The target is thioredoxin from Micromonosporaceae.

Target sequence: MTLLAYFSAPWCAPCRKFGPLLTAEAQARGLSVQRFDVDRDARTSAQNGITSVPTVLVWRDGQVVDRFGQLPPAALRERLEAACGR

Starting antibody Fv, numbered sequentially along each chain: VH: QVQLVQSGAEVKKPGSSVKVSCKASGGTSYSYLISWVRQAPGQGLEWMGGIYNVSDTANYAQKFQGRVTITADESTSTAYMELSSLRSEDTAVYYCARTDYSDDEMDTDVPGGMSIWGQGTTVTVSS VL: QSALTQPASVSASPGQSITISCTGTSSDVENLDDVSWYQQHPGKAPKLLIFDDSKRPSGVSHRFSGSKSGNTASLTISGLQAEDEADYYCSSEIKAKTDVFGTGTKVTVL

Folding the sequences together gives this model.
Amino acid sequence: MTLLAYFSAPWCAPCRKFGPLLTAEAQARGLSVQRFDVDRDARTSAQNGITSVPTVLVWRDGQVVDRFGQLPPAALRERLEAACGR
Amino acid sequence: QVQLVQSGAEVKKPGSSVKVSCKASGGTSYSYLISWVRQAPGQGLEWMGGIYNVSDTANYAQKFQGRVTITADESTSTAYMELSSLRSEDTAVYYCARTDYSDDEMDTDVPGGMSIWGQGTTVTVSS
Amino acid sequence: QSALTQPASVSASPGQSITISCTGTSSDVENLDDVSWYQQHPGKAPKLLIFDDSKRPSGVSHRFSGSKSGNTASLTISGLQAEDEADYYCSSEIKAKTDVFGTGTKVTVL
């Protein structure tokens, strides 16, 4: 089972642009996105080594298999296609 | 709906400190930043620092690091800016301003800039 | 400390359009982020015109538009009116929850 963990914050301008793109591209591929706020979910963020936002973790079978920040649409699609194909 | 009301004008001597208050009224608790911005006579706007309510952490412009302290008291909905070691160049109007953030990234109606400003507090530093 | 540079003044006749540039001049502002624009009339607090590079708050005239590319942002005022005579400031986030204002532009309506 593949899950995307998306770390963001309301004050993060790149997040406001990237979040909708990530949501749409993930939905198109049937991937679930779980959202975390780095200030309200500080413990989870620290446990996952989150030092900047936006950050996406790709979880497959309980393991992180990919990690990336903001990406343009084509690069994002490539990462999500890889998440599905593996 | 949210209004910011600042404390009154102050006249200070060089070497002293000033503490300006900024009280919010009519607002509810959301994620927001309170910024402090000053404007010397005939000059432009200068961002001094701000405090984010969720983490209760302040950030400062490098120019003011070490001289400015920004705090907030959530029980009174009041933010404070204290500037120490005053000199004549600190004579200015000091504004507080509020940036609201949406918890929902799909909500585009919440302004992401400093949309709410206090009336300004004139601080005059003279010997 | 990094700075955003704006032209000191811009003037035009009523009905014309003007564009005010806002350019980053240091490594901290090589790519502008979360650009806002503010209008300030004499003796008044600034008023937000544009946020998130190009978005207009409710109640702000559609005559104001913003854009951004790399280290340069622009404010365009179309259909210039007498009440548009004011000072204009850009701002950009230089790091998380830390902002900087541009040098300011005085707009004169001829």
């Amino acid at each position: 089972m593949t899950l995307l963990a998306y770390f963001s914050a309301p004050w993060c301008a790149p997040c406001r642009k990237f979040g909708p793109l990530l949501t749409a591209e993930a939905q198109a591929r049937g991937l679930s996105v779980q959202r975390f706020d780095v200030d309200r979910d500080a413990r989870t963020s620290a446990q996952n080594g989150i030092t900047s936002v936006p950050t996406v973790l790709v979880w497959r079978d309980g393991q992180v298999v990919d990690r990336f920040g903001q990406l343009p649409p084509a690069a994002l699609r490539e990462r999500l296609e890889a998440a599905c194909g593996r | 709906q949210v209004q910011l009301v600042q404390s009154g004008a102050e006249v200070k001597k060089p070497g002293s400190s000033v503490k300006v208050s900024c009280k919010a009224s009519g607002g509810t608790s959301y994620s927001y930043l309170i910024s402090w911005v000053r404007q010397a006579p005939g000059q432009g706007l200068e961002w001094m620092g701000g405090i984010y309510n969720v983490s209760d952490t302040a950030n400062y412009a490098q120019k003011f690091q070490g001289r400015v302290t920004i705090t907030a008291d959530e029980s009174t909905s009041t933010a404070y800016m204290e500037l120490s070691s005053l000199r004549s160049e600190d004579t200015a109007v000091y504004y507080c301003a509020r940036t609201d953030y949406s918890d929902d990234e799909m909500d585009t109606d919440v302004p992401g800039g400093m949309s709410i400003w206090g009336q300004g507090t004139t601080v005059t530093v003279s010997s | 400390q990094s700075a955003l540079t704006q032209p000191a003044s811009v003037s035009a006749s009523p009905g014309q359009s003007i564009t005010i540039s806002c350019t980053g001049t240091s490594s901290d502002v090589e790519n502008l982020d979360d650009v806002s624009w503010y209008q300030q009339h004499p003796g008044k607090a600034p008023k937000l015109l544009i946020f998130d590079d190009s978005k207009r708050p409710s109640g702000v005239s559609h005559r104001f538009s913003g854009s951004k590319s790399g280290n340069t942002a622009s404010l365009t005022i179309s259909g210039l009116q007498a009440e548009d005579e004011a000072d204009y400031y850009c701002s950009s986030e230089i790091k998380a929850k830390t902002d900087v204002f541009g040098t300011g532009t005085k707009v004169t309506v001829l």

All structures and binding effects described here are predicted by computation, not measured in the laboratory.

## Variant 1: light E93M

Light E93M appears beneficial to predicted binding. In CDR-L3, both the glutamate and the methionine only graze target W11. Elsewhere, light K97 gains a salt bridge to target D39, while heavy S31 stops packing against target P10. Removing a negative charge beside the indole may suit this site and leave the lysine freer to pair with the target. This variant becomes the parent.

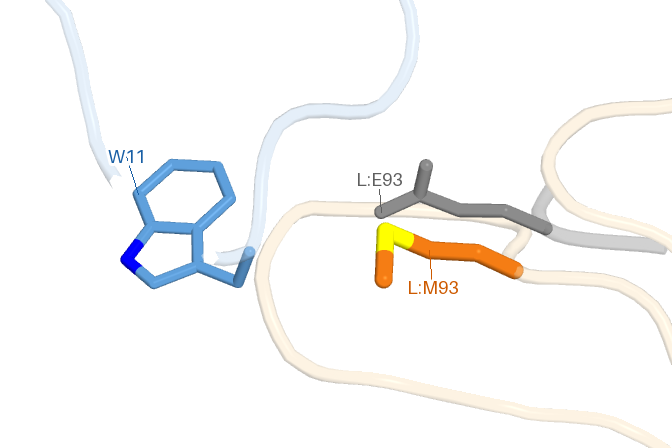
Light E93M is shown beside target W11, with the old side chain gray, the new one orange and target residues blue. Throughout, dashed lines are the polar contacts of just the one model drawn; only those that persist from model to model count as bonds in the text.

## Variant 2: heavy D103F

Heavy D103F makes predicted binding weaker. The CDR-H3 aspartate forms a salt bridge with target R40, whereas phenylalanine rests against target P10 and R40. Heavy M106 also loses contact with target P20. The added nonpolar surface probably does not repay the loss of a charge partner for the arginine, and the parent is retained.

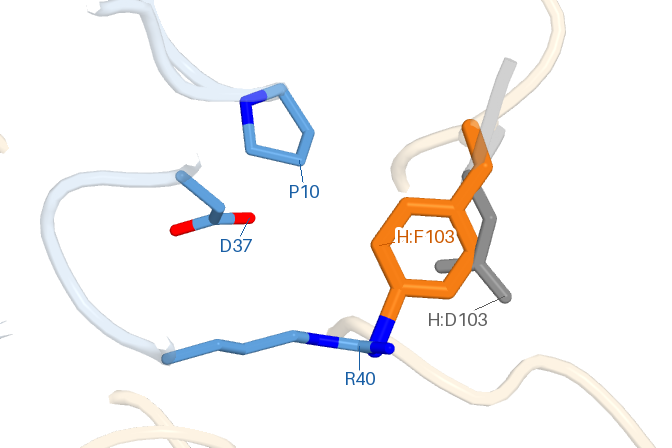
Heavy D103F is shown with target P10, D37 and R40.

## Variant 3: heavy S31A

When heavy S31A is introduced, the modelled complex is weaker. Serine in CDR-H1 hydrogen bonds to target R40. Alanine lacks the hydroxyl and packs against target P10 instead. As at heavy 103, a polar interaction with R40 seems to be worth more than the nonpolar contact that replaces it. The serine stays.

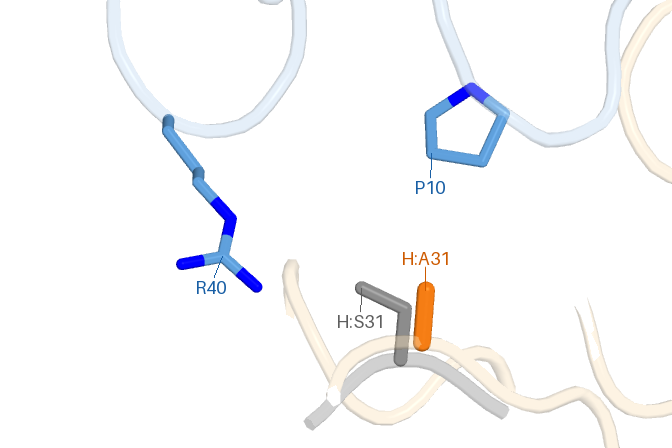
Heavy S31A is shown with target P10 and R40.

## Variant 4: heavy Y52W

Predicted binding by the heavy Y52W variant trails far behind that of the parent. The CDR-H2 tyrosine lies against target W11 and D39. With tryptophan, the complex cannot be modelled reliably, so the new contacts are unknown. The site may depend on the particular shape and hydroxyl of tyrosine, neither of which an indole reproduces. The mutation is dropped.

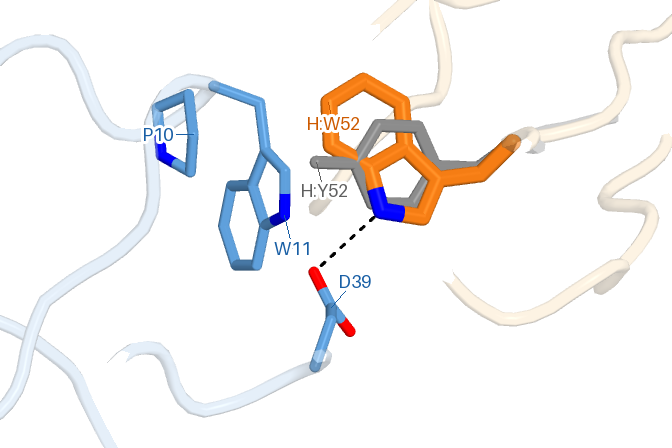
Heavy Y52W is shown with target P10, W11 and D39.

## Variant 5: heavy Y30F

Heavy Y30F is evaluated for its effect on binding, and the prediction is neutral. This CDR-H1 residue hydrogen bonds to target R40 through its backbone, and phenylalanine does the same. The tyrosine hydroxyl plays no part in that bond, which likely explains why it is dispensable. The parent is unchanged.

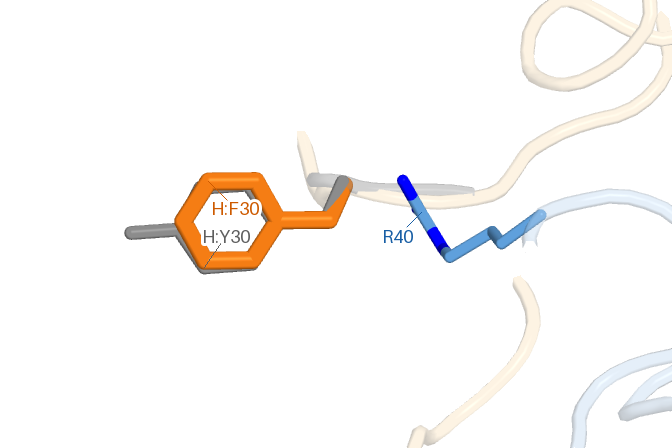
Heavy Y30F is shown with target R40.

## Variant 6: light K97I

Following light K97I, the antibody is predicted to bind more weakly. The CDR-L3 lysine both packs against target W11 and forms a salt bridge with target D39. Isoleucine keeps only the packing. A long, positively charged side chain may suit this spot between an aromatic ring and an acid better than a short, branched hydrocarbon. The mutation is not kept.

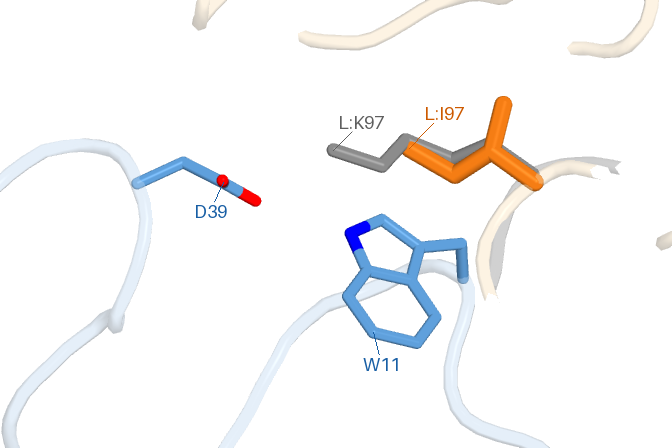
Light K97I is shown with target W11 and D39.

## Variant 7: heavy V54Y

Heavy V54Y appears highly detrimental to predicted binding. Valine in CDR-H2 sits against the target loop residues D39 and R40, and the tyrosine variant yields no dependable placement on the target. A plausible reading is that the space beside this loop fits a compact side chain and cannot take a ring. Valine is retained.

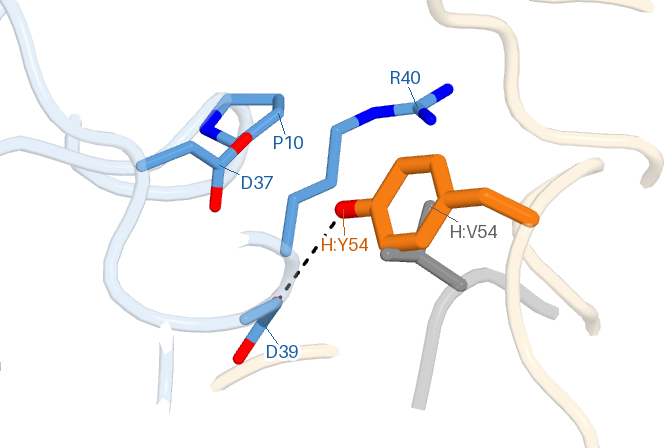
Heavy V54Y is shown with target P10, D37, D39 and R40.

## Variant 8: light M93Y

Light M93Y makes computed binding weaker. Where methionine only brushes target W11, tyrosine packs against W11, A13 and P14. Light D33 also gains contact with target A13 and a salt bridge to target K17. However, light D52 loses its salt bridge to target R16, and light A96 leaves W11. The ring seems to shift the light chain, gaining contacts at the expense of more useful ones. Methionine stays.

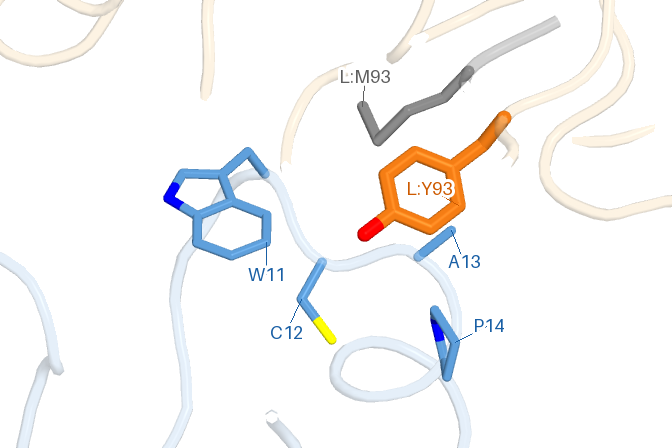
Light M93Y is shown with target W11, C12, A13 and P14.

## Variant 9: heavy G112P

When heavy G112P is introduced, the predicted complex is tighter. The CDR-H3 glycine has no consistent contact with the target, while proline packs against R16 in the target helix. Light M93 now also settles against target W11. Proline offers nonpolar surface to the arginine side chain and may stiffen the long loop, lowering the cost of ordering it on binding. This variant becomes the parent.

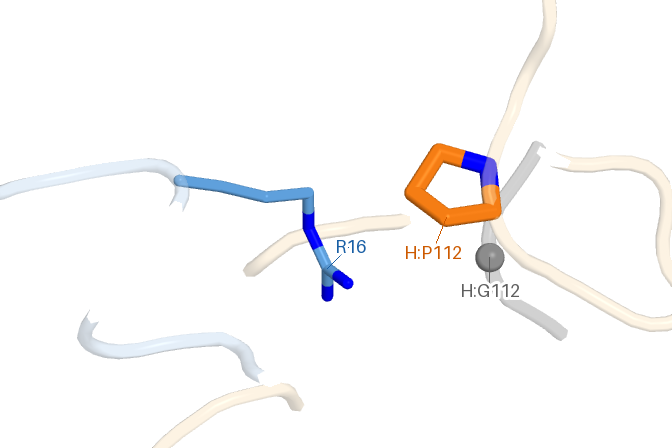
Heavy G112P is shown with target R16.

## Variant 10: heavy V54I and Y101F

With heavy V54I and heavy Y101F together, predicted binding falls short of the parent's. In CDR-H2, isoleucine touches target D39 and R40 just as valine does. In CDR-H3, phenylalanine keeps the tyrosine's packing on target P10 and W11. The contacts therefore do not explain the decline. The added methyl group, the missing hydroxyl or both could be responsible, and neither mutation is kept.

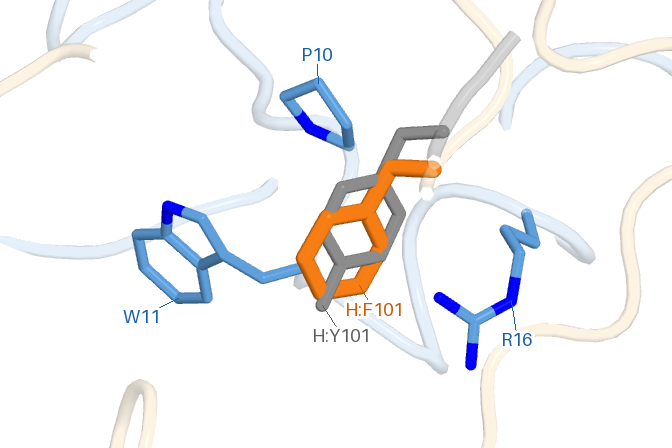
Heavy Y101F, one mutation of the pair, is shown with target P10, W11 and R16.

## Variant 11: heavy Y52F

Heavy Y52F is assessed for its effect on binding, and the prediction is strongly unfavorable. Phenylalanine still lies against target W11 and D39, so the contacts do not account for so large a loss. Since only the hydroxyl is removed, that group may support a polar interaction or help position CDR-H2. Together with the tryptophan result, this suggests that aromatic character alone is insufficient. Tyrosine stays.

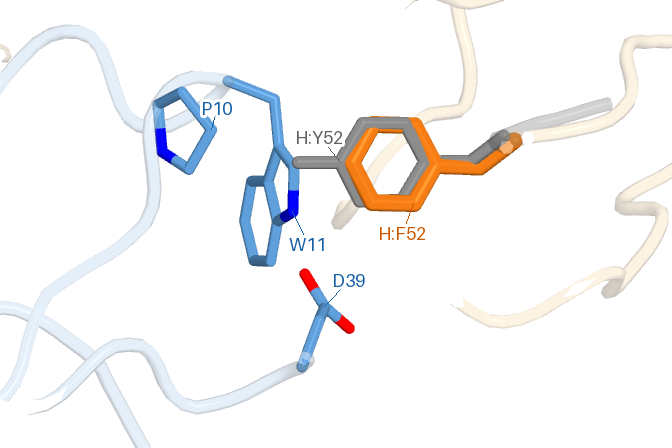
Heavy Y52F is shown with target P10, W11 and D39.

## Variant 12: light K95R

Following light K95R, the antibody is expected to bind about as strongly as before. Neither lysine nor arginine at this CDR-L3 position makes lasting contact with the target. The exchange preserves the charge and probably leaves the interface undisturbed. The parent is retained.

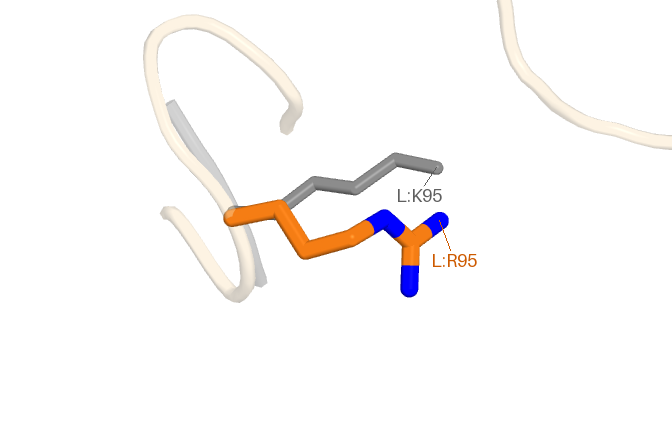
Light K95R is shown, with no target residue near enough to be drawn.

## Variant 13: heavy Y101V

Heavy Y101V appears severely detrimental to predicted binding. The CDR-H3 tyrosine covers target P10 and W11, and with valine no reliable binding arrangement emerges. An aromatic ring can stack against both proline and tryptophan, whereas valine is probably too short to span them. The mutation is discarded.

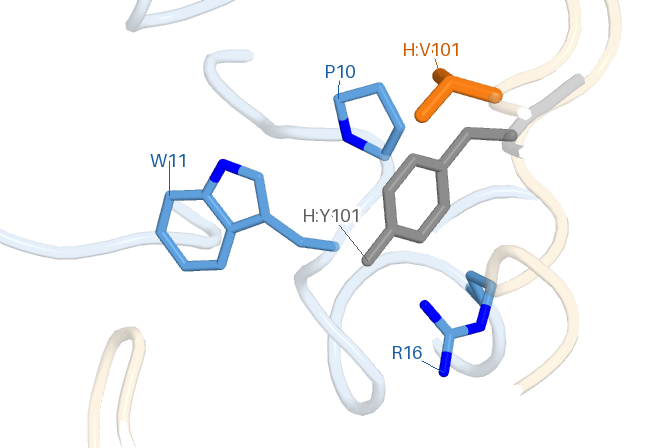
Heavy Y101V, overlaid on the parent's pose, is shown with target P10, W11 and R16.

## Variant 14: light K97R and D99Y

Light K97R with light D99Y makes predicted binding stronger. Both positions are in CDR-L3. Arginine keeps the packing on target W11 but not the lysine's salt bridge to target D39, and neither residue at light 99 contacts the target consistently. Heavy S55 also loses contact with D39, and light M93 with W11.

These losses offer no explanation for the gain. Arginine may interact well with the indole through its flat, charged end, or replacing the aspartate may alter the loop's shape or charge favorably. Neither mutation is tested alone, so the credit cannot be assigned. Both pass into the new parent.

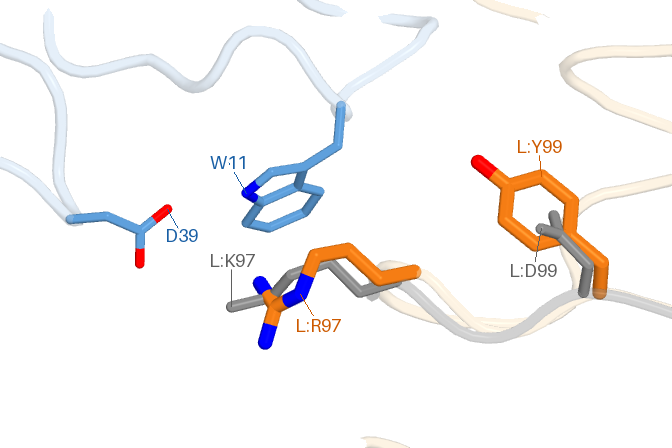
Light K97R and D99Y are shown with target W11 and D39.

## Variant 15: light D52Y and R97T

When light D52Y and light R97T are introduced, the computed complex is weaker. In CDR-L2, tyrosine replaces the aspartate's salt bridge to target R16 with packing. In CDR-L3, threonine still touches target W11 but carries no charge.

The surrounding contacts also shift. Heavy S31 trades its hydrogen bond to target R40 for packing on P10, heavy P112 leaves target R16, and light D34 leaves target A13. Heavy S55 regains target D39, and light M93 regains W11. Losing either charge could explain the decline, in line with variants 6 and 8, but the effects cannot be separated. Neither mutation is kept.

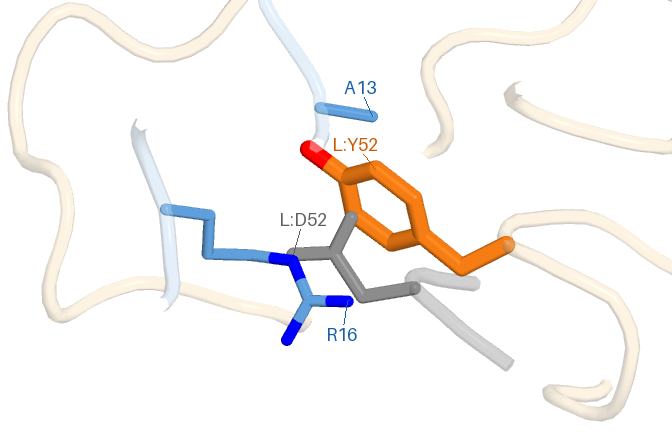
Light D52Y, one mutation of the pair, is shown with target A13 and R16.

## Variant 16: heavy Y52I

Predicted binding by the heavy Y52I variant is far below that of the parent. Isoleucine removes the ring and hydroxyl that tyrosine brings to target W11 and D39, and the modelled complex becomes too uncertain to interpret. Larger, hydroxyl-free and aliphatic replacements all fare badly, which suggests a specific need for tyrosine. The parent stands.

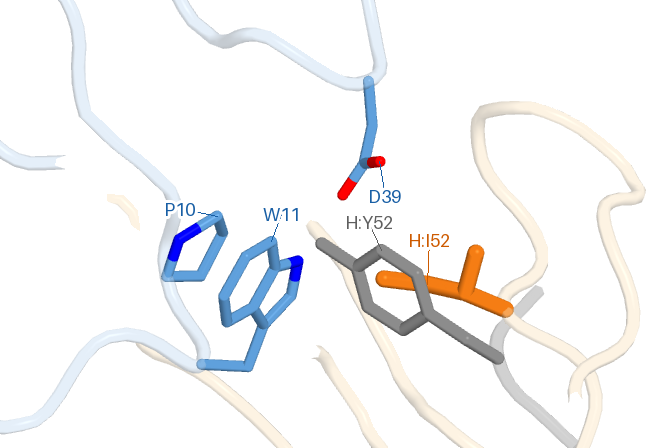
Heavy Y52I is shown with target P10, W11 and D39.

## Variant 17: light N31D and A96E

Light N31D and light A96E are evaluated together, and the predicted effect on binding is neutral. Position 31 in CDR-L1 makes no stable target contact with either side chain. In CDR-L3, glutamate retains the alanine's packing on target W11 but brings a negative charge near target D39. Any repulsion may be mild or offset by the other mutation. The pair is not carried forward.

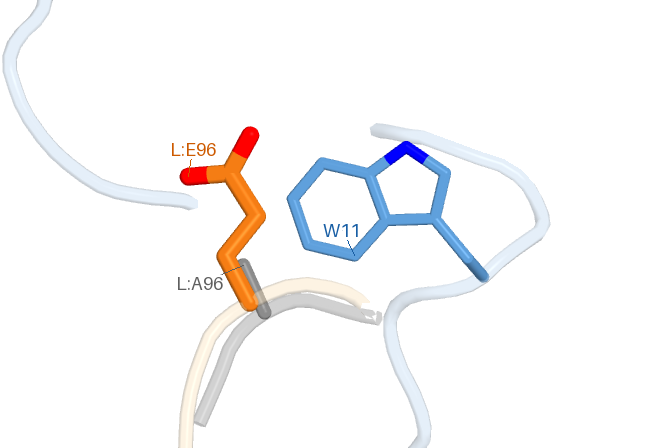
Light A96E, one mutation of the pair, is shown with target W11.

## Variant 18: light K95R

Following light K95R, now on the parent carrying light R97 and Y99, predicted binding is essentially unchanged. As in variant 12, neither side chain engages the target steadily, so the two basic residues seem interchangeable here. Lysine is retained.

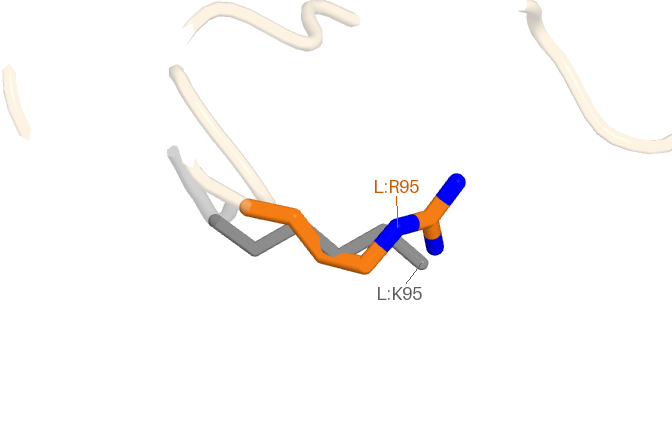
Light K95R is shown in this parent, with no target residue within drawing range.

## Final design and target preferences

The best design is variant 14, which carries heavy G112P and light E93M, K97R and D99Y. It is predicted to bind far better than the starting antibody, and its interface is modelled with confidence.

Final sequence: VH: QVQLVQSGAEVKKPGSSVKVSCKASGGTSYSYLISWVRQAPGQGLEWMGGIYNVSDTANYAQKFQGRVTITADESTSTAYMELSSLRSEDTAVYYCARTDYSDDEMDTDVPPGMSIWGQGTTVTVSS VL: QSALTQPASVSASPGQSITISCTGTSSDVENLDDVSWYQQHPGKAPKLLIFDDSKRPSGVSHRFSGSKSGNTASLTISGLQAEDEADYYCSSMIKARTYVFGTGTKVTVL

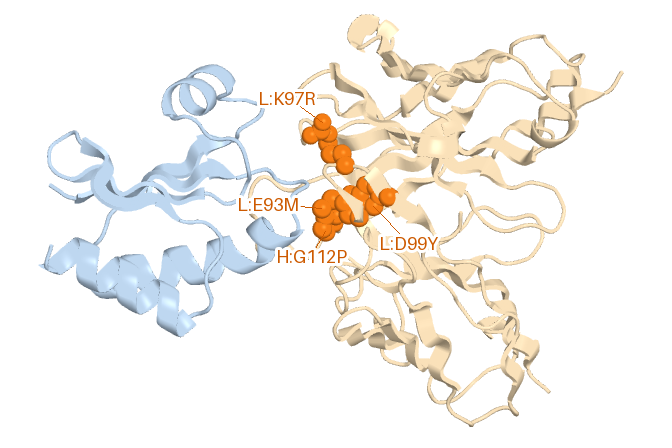
The final complex is shown with the target pale blue, the antibody pale orange and the side chains that differ from the start as orange spheres.

The predictions favor an aromatic core around target P10 and W11, with tyrosine at heavy 52 and a ring, so far best as tyrosine, at heavy 101. Compact valine suits heavy 54 beside target D39 and R40. On the light chain, A96 and a long basic residue at 97 meet W11. Arginine there is supported only in combination with light Y99, and methionine fares better at light 93 than glutamate or tyrosine.

Around this core, the predictions favor polar partners for the target's basic residues. Heavy S31 and D103 both do better than nonpolar replacements near R40. Heavy E105 pairs with R35, light D34 and D52 with R16, and light D53 with K17, although none of these four is mutated alone. Proline at heavy 112 adds packing on R16. Light K68 remains near the like charge of target K17, an untested possible liability.

The changes to avoid, according to these predictions, are replacing heavy Y52, removing the ring at heavy 101, adding a ring at heavy 54 or light 93, and exchanging salt bridges or hydrogen bonds for nonpolar packing alone.